Recognizing a helical surface of RepA

The replication protein RepA of Escherichia coli posed a problem of mixed chemistry. The site was largely helical, with aliphatic and aromatic side chains lying among charged ones, so a partner had to cover the greasy groups while leaving the polar ones water or a suitable counterpart. All structures and outcomes here were computed predictions, and none came from an assay.

Target sequence: MDMRVLRLIKRSPMALDIYCWATYRVSYLKRGTIIPWLGLMEQMGSNYSDVRDFRRRFNDGLEKVQRAWPGLDATPTDKGLLIKPGAPQVPRRKKYRTEGY

Starting binder, a 93-residue minibinder: HKKKKKKGKKKKKKKEKKKRKLKLLKMMLSQLQLFREPLKEENSDEKDIKLLDELIEILKKVIETSKDEDIPESKVKILAKMFPKVLRKVLSQ

Predicted structure:
Amino acid sequence: MDMRVLRLIKRSPMALDIYCWATYRVSYLKRGTIIPWLGLMEQMGSNYSDVRDFRRRFNDGLEKVQRAWPGLDATPTDKGLLIKPGAPQVPRRKKYRTEGY
Amino acid sequence: HKKKKKKGKKKKKKKEKKKRKLKLLKMMLSQLQLFREPLKEENSDEKDIKLLDELIEILKKVIETSKDEDIPESKVKILAKMFPKVLRKVLSQ
Repeated sequence: MDMRVLRLIKRSPMALDIYCWATYRVSYLKRGTIIPWLGLMEQMGSNYSDVRDFRRRFNDGLEKVQRAWPGLDATPTDKGLLIKPGAPQVPRRKKYRTEGY
Repeated sequence: HKKKKKKGKKKKKKKEKKKRKLKLLKMMLSQLQLFREPLKEENSDEKDIKLLDELIEILKKVIETSKDEDIPESKVKILAKMFPKVLRKVLSQ
């Protein structure tokens, strides 16, 4: 992980919350689903009073999370968050070998 | 005369439940490992790195044991509660 991405996530409580929530939620997905924004607020234990404010902040945090976790298949929509079963592994820098050409 | 075998819906459901538990544990392990090296480079508190490493080792052992034994749901729930607490502890400012 790039150190700049680490710092970006450390500065964002929402990004941390998304990371923890998504790790759990993706593990139990069988198919893509849309989680309504109000339901997502409840699952994450949000204290927001306005779902539009929550949605805006969630989308900002999700962008940060996806920089560290590109395999997280989550797309905001008007009705809610479209989340799909993605790769179960978190992307990380792997040691790789160049093949003989 | 051929006897029709019962289909093992109970066996398939048990296999799916085991698969989901293992997927969760492996996902949590991968997330903790992702942050470990960057946190060491940031000179994070040694106690926080030790806490992170302790949870990583617990997860590795539970995943290894799951090859031979089913993982109790209660243990999965405890680890799933510990994961966000540890991650927030080591990543909060």

The binder engaged RepA with its first and third helices. Each step made one or two swaps in the running best and was judged against it.

With Gln31Thr and Arg88Lys, the complex was predicted to be more stable, and both were kept. In the first helix, Thr31 still packed on target Tyr19 but gave up glutamine's contact with target Trp69. In the third, Lys88 preserved the salt bridge to target Asp17 and also packed against it. Binder Met27 gained target Val26 and Ser27. Neither swap could be credited alone.

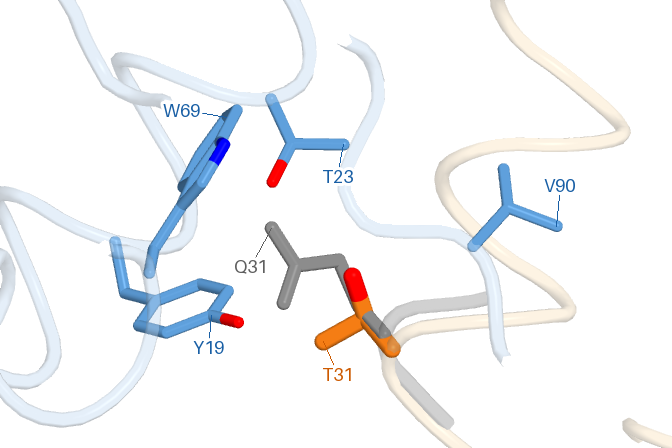
Gln31Thr near target Tyr19 and Trp69, with the old side chain gray, the new one orange and target residues blue. These views use one predicted model apiece and draw its polar contacts as dashes; the text counts only contacts that most of the models share.

The Leu39Thr variant was expected to bind far less tightly than the running best. Leu39, in the first helix, had rested on target Leu6, and with threonine no reliable arrangement of the complex emerged. The shorter, polar side chain probably covered that leucine poorly.

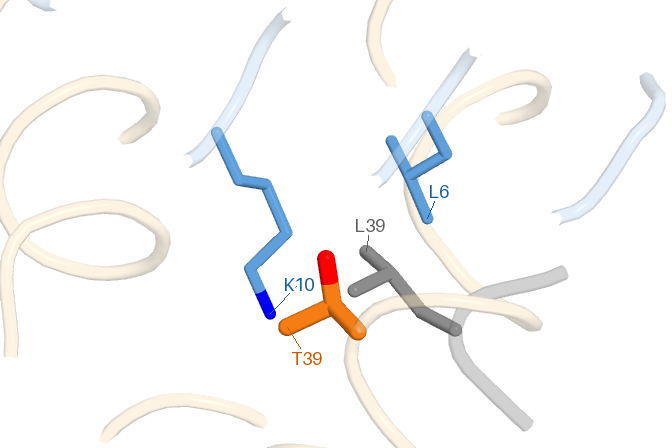
Leu39Thr beside target Leu6 and Lys10.

When Arg20Gln and Leu24Met were introduced into the first helix, predicted binding weakened. Position 20 only grazed the target with either residue. Leu24 had packed on target Tyr24, Ser27 and Tyr28, whereas methionine missed Tyr28. That loss may have mattered, and new contacts from binder Leu87 and Lys88 to target Leu16 did not rescue the pair.

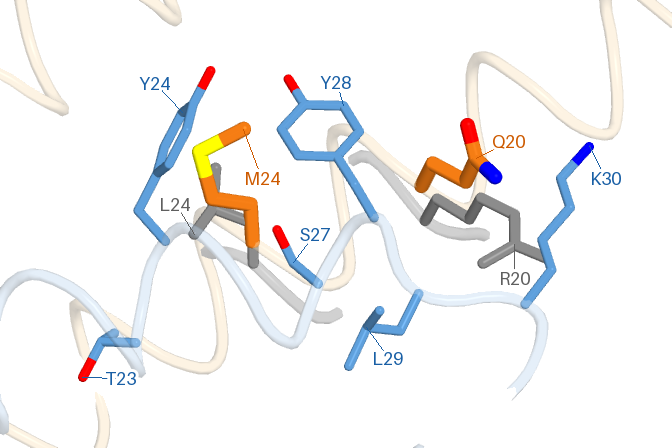
Arg20Gln and Leu24Met near target Tyr24, Ser27, Tyr28 and Lys30.

Lys23Arg with Leu24His gave a more stable modelled complex, which became the running best. Arg23 stayed on target Ser27 and added a hydrogen bond to the backbone of target Gly86. His24 retained all of leucine's partners and hydrogen-bonded to target Tyr28, plausibly because an imidazole can both pack against tyrosine and meet its polar character. Binder Leu87 and Lys88 again picked up target Leu16.

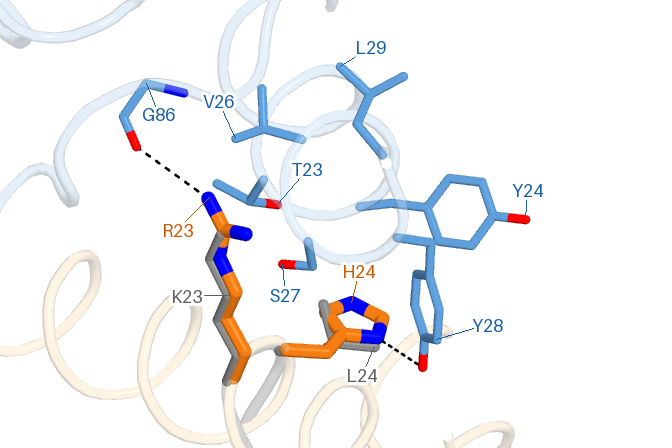
Lys23Arg and Leu24His near target Tyr24, Ser27, Tyr28 and Gly86.

A variant carrying Arg23Leu and Phe35Trp was predicted to bind less tightly. Leu23 touched target Ser27 and Pro88 but could not make arginine's hydrogen bond. Trp35, in the first helix, met the same target residues as phenylalanine: Met1, Leu6, Ile9 and Tyr19. The larger ring thus found no new partner, though the cost could have come from either swap.

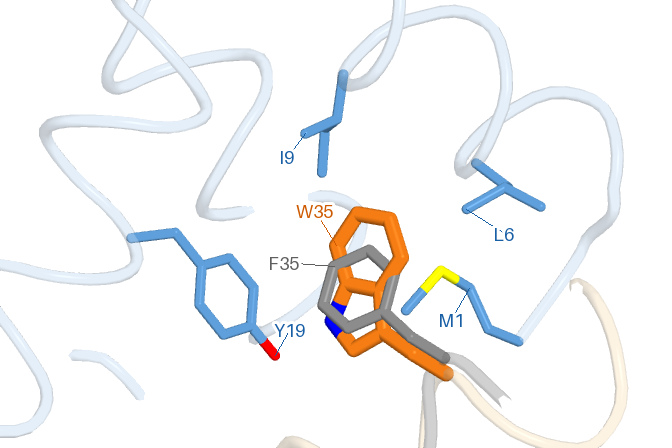
Phe35Trp among target Met1, Leu6, Ile9 and Tyr19.

Introducing Leu87Thr weakened computed binding greatly. Leu87 had reached from the third helix to target Leu16. Threonine lay against target Cys20 instead, and binder Phe35 lost target Ile9. A small polar residue apparently could not sustain the hydrophobic packing there.

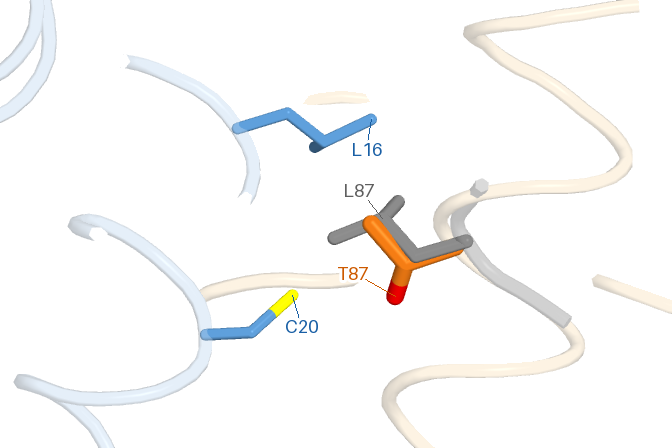
Leu87Thr beside target Leu16 and Cys20.

With Leu91Tyr, also in the third helix, the predicted complex was much less stable. Leucine had packed on target Lys10 and Leu16, but tyrosine met only target Leu6. Binder Leu39 and Leu87 lost their leucine partners as well, suggesting that the phenol disturbed the whole nonpolar cluster.

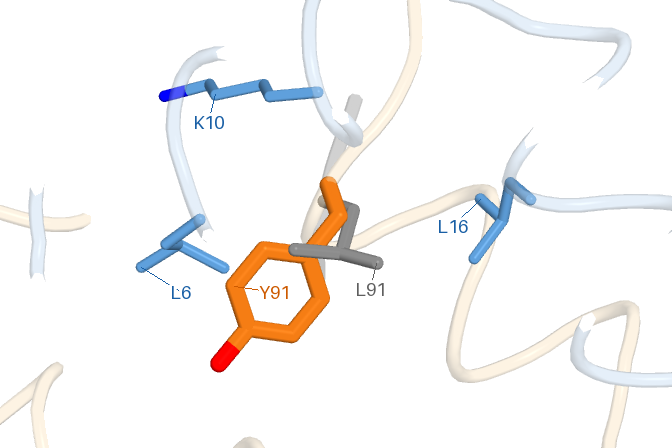
Leu91Tyr near target Leu6, Lys10 and Leu16.

The Ser30Pro and Glu42Lys variant was expected to bind far more weakly, and its placement on RepA was uncertain. Both swaps lay in the first helix. Ser30 had hardly met the target, but proline tends to break helices. Glu42 had packed on target Met3 and formed salt bridges with target Arg7 and Lys10, which lysine would likely repel. Either swap could have sufficed.

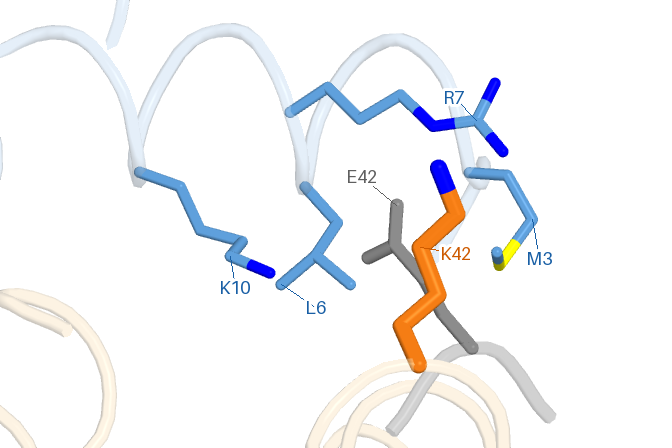
Glu42Lys near target Met3, Arg7 and Lys10, with the variant laid onto the earlier design's pose.

When Met27Val and Val76Leu were made, predicted binding fell sharply and no dependable complex was found. Met27, in the first helix, had packed on target Thr23, Val26 and Trp69, while Val76, in the third, only brushed target Tyr28. Valine may have been too short at 27, or leucine may have crowded the binder at 76.

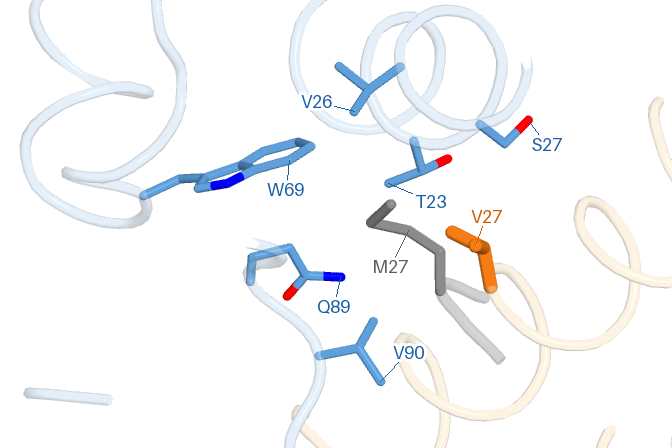
Met27Val near target Thr23, Val26 and Trp69.

Met27Leu alone made the modelled complex more stable and was carried forward. Leucine kept target Thr23 and Trp69 but let go of Val26, while binder Arg23 gained packing and a backbone hydrogen bond at target Pro85. Leucine favors helices and is less flexible than methionine, so it may have filled the space at a lower cost in lost motion.

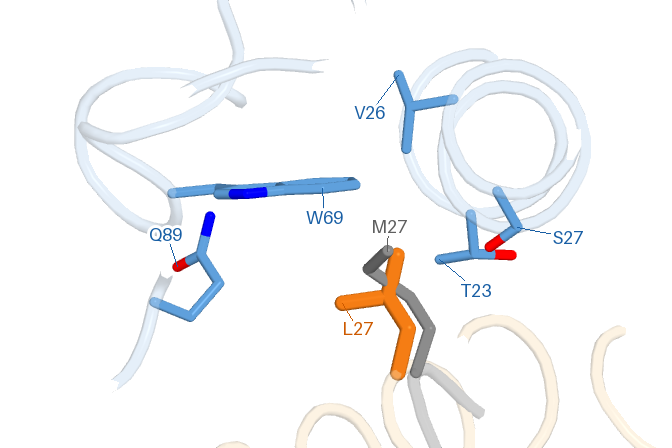
Met27Leu near target Thr23, Val26 and Trp69.

The variant with Phe35Tyr and Pro38Val was predicted to bind much less tightly, with no well-defined position on the target. Phe35 had occupied its largely nonpolar patch, and Pro38, about a turn away, had rested on target Met1 and Leu6. Burying a hydroxyl or replacing the compact proline ring could each have spoiled the fit.

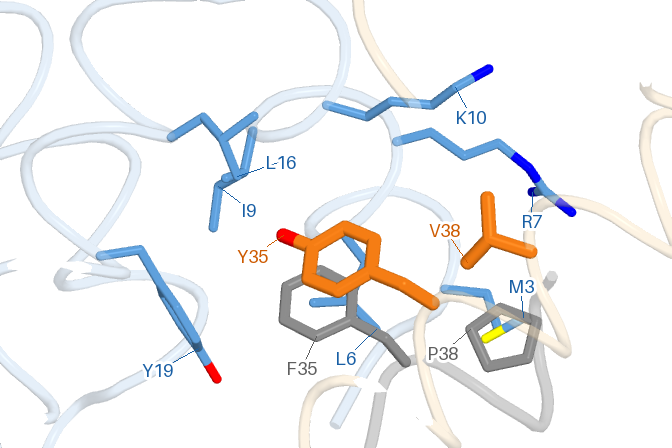
Phe35Tyr and Pro38Val near target Leu6, Ile9 and Tyr19.

Introducing Phe35Leu and Pro38Gln likewise weakened computed binding greatly and left the pose unresolved. Leucine offered less surface than the aromatic ring, and glutamine brought an amide to a greasy spot. Since the two positions again changed together, their effects could not be separated.

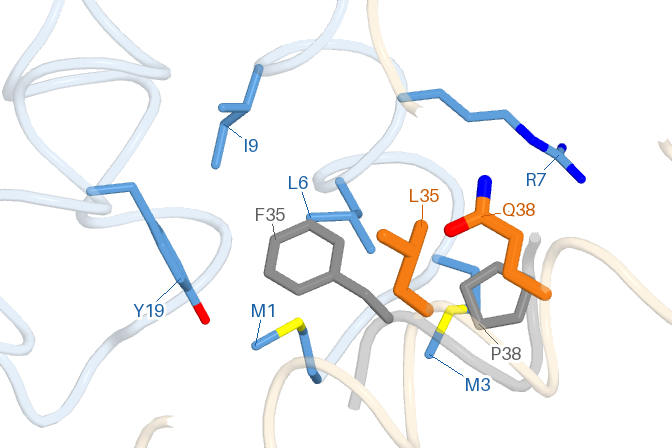
Phe35Leu and Pro38Gln near target Met1, Leu6, Ile9 and Tyr19.

With Lys21Gln and Leu91Phe, the complex was predicted to be more stable, and both entered the running best. Position 21, in the first helix, only skimmed target Tyr28 before and after. Phe91 kept target Lys10 and Leu16 and added Leu6 and Ile9. Binder Glu42 gained packing on target Leu6 and Arg7 but lost its salt bridge to Lys10. The ring seemed the likelier contributor, although it was not tested alone, and the contrast with tyrosine suggested that a hydroxyl was unwelcome there.

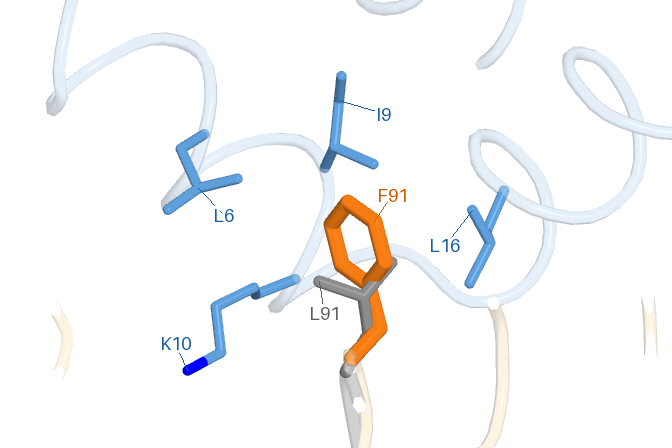
Leu91Phe among target Leu6, Ile9, Lys10 and Leu16.

The Leu27Gln and Val76Trp variant was expected to bind far less tightly, and it yielded no trustworthy arrangement. Glutamine put a polar group where leucine had covered target Thr23 and Trp69. Tryptophan added considerable bulk at a position scarcely touching RepA, so it too may have been responsible.

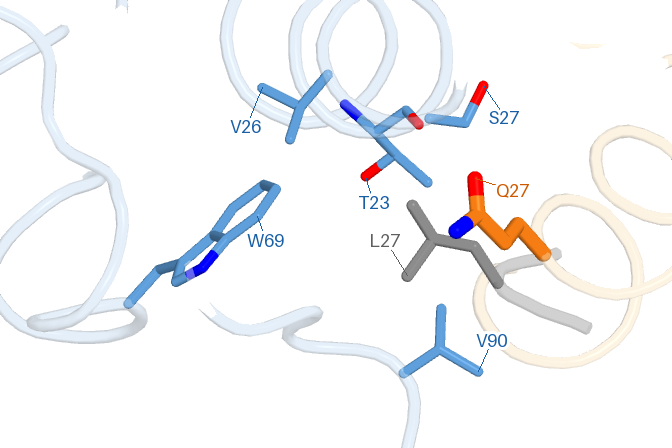
Leu27Gln near target Thr23 and Trp69.

When Arg20Trp and Ser30Trp were introduced, predicted binding stayed about the same, and neither was kept. Trp20 packed on target Tyr28 and Lys30, removing a positive charge from beside that lysine. Trp30 reached target Trp69 and Gln89, where serine had made no lasting contact. The contacts did not explain why this brought no gain.

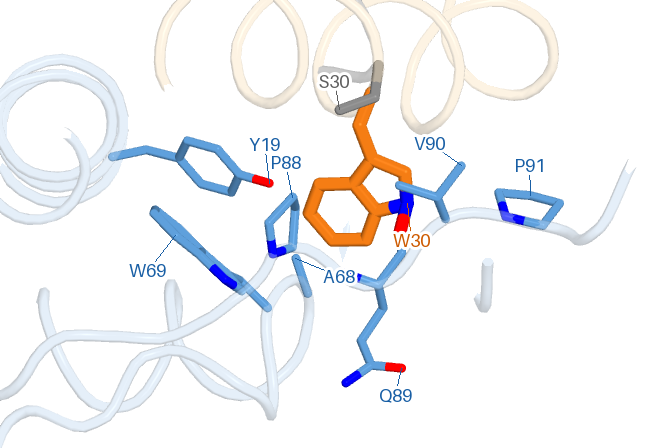
Ser30Trp near target Trp69 and Gln89.

Leu34Trp with Leu39Met gave a much less stable modelled complex. In the first helix, Trp34 kept leucine's contact with target Met1 and added Tyr19 and Ala68. Met39, however, lost target Leu6 and found no steady partner, while binder Glu42 and Leu87 also lost packing. As with threonine, giving up Leu39 may have been costly, though tryptophan could also have shifted the helix.

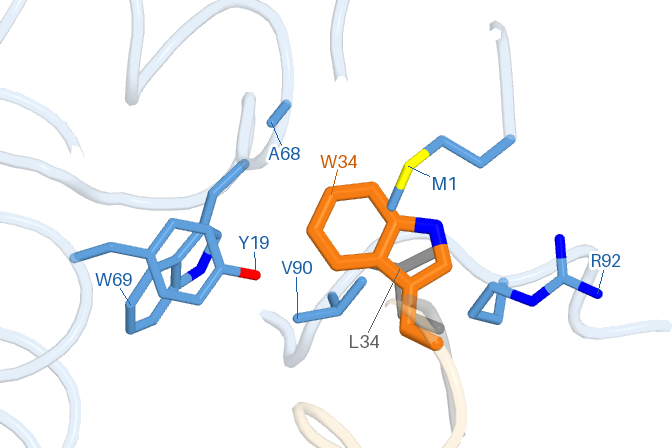
Leu34Trp near target Met1, Tyr19 and Ala68.

The Arg23Val variant was predicted to bind about as well as the running best and was not adopted. By then Arg23 showed no steady hydrogen bond and simply packed on target Ser27, which valine also did. Arginine's charge therefore seemed dispensable in this setting.

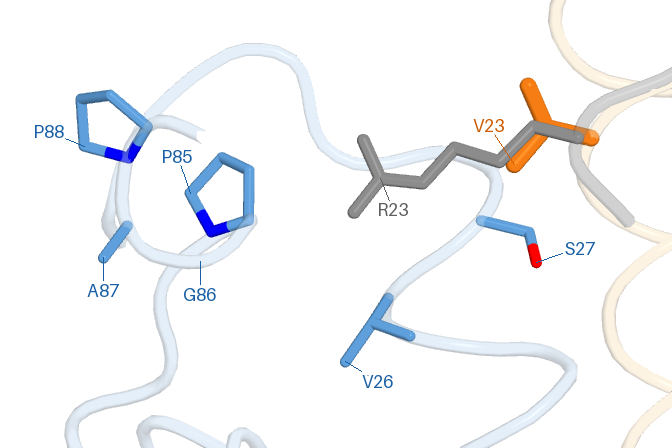
Arg23Val near target Ser27, Pro85 and Gly86.

The best design overall carried Lys21Gln, Lys23Arg, Leu24His, Met27Leu, Gln31Thr, Arg88Lys and Leu91Phe. It was predicted to bind far better than the starting design, with a confidently modelled interface.

Final binder: HKKKKKKGKKKKKKKEKKKRQLRHLKLMLSTLQLFREPLKEENSDEKDIKLLDELIEILKKVIETSKDEDIPESKVKILAKMFPKVLKKVFSQ

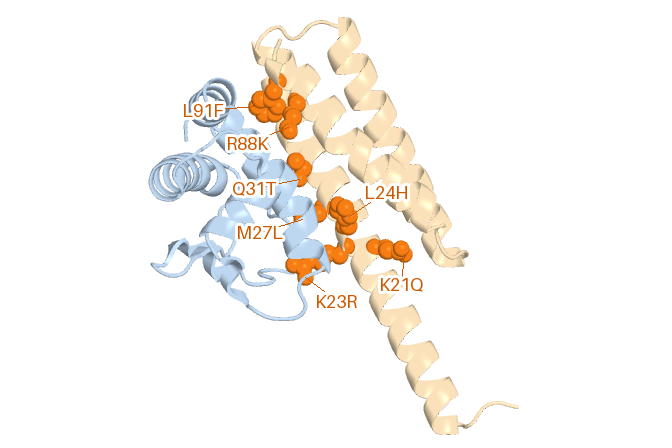
The final complex, with the target pale blue, the binder pale orange and side chains that differ from the start as orange spheres.

The predictions favored close nonpolar cover for target Met1, Leu6, Ile9, Leu16 and Tyr19, supplied by phenylalanine at binder positions 35 and 91, leucine at 34, 39 and 87, and proline at 38. Further along, they favored leucine at 27 against target Thr23 and Trp69, and histidine at 24 to pack on the target's tyrosines and hydrogen-bond to Tyr28. Binder Thr31 on target Tyr19, and binder Phe83 and Pro84 on target Cys20, completed the packing. Opposite charges flanked it, with binder Glu42 facing target Arg7, binder Lys88 facing target Asp17, and binder Glu16 facing target Lys30. Position 23 was more permissive.

The clearest things to avoid, each tested alone, were threonine at 39 or 87 and tyrosine at 91. Paired swaps also cautioned against replacing Phe35 or Pro38, short or polar residues at 27, proline at 30, a positive charge at 42 and added bulk at 76. Tryptophans that reached more of the target brought no predicted advantage in the combinations tried.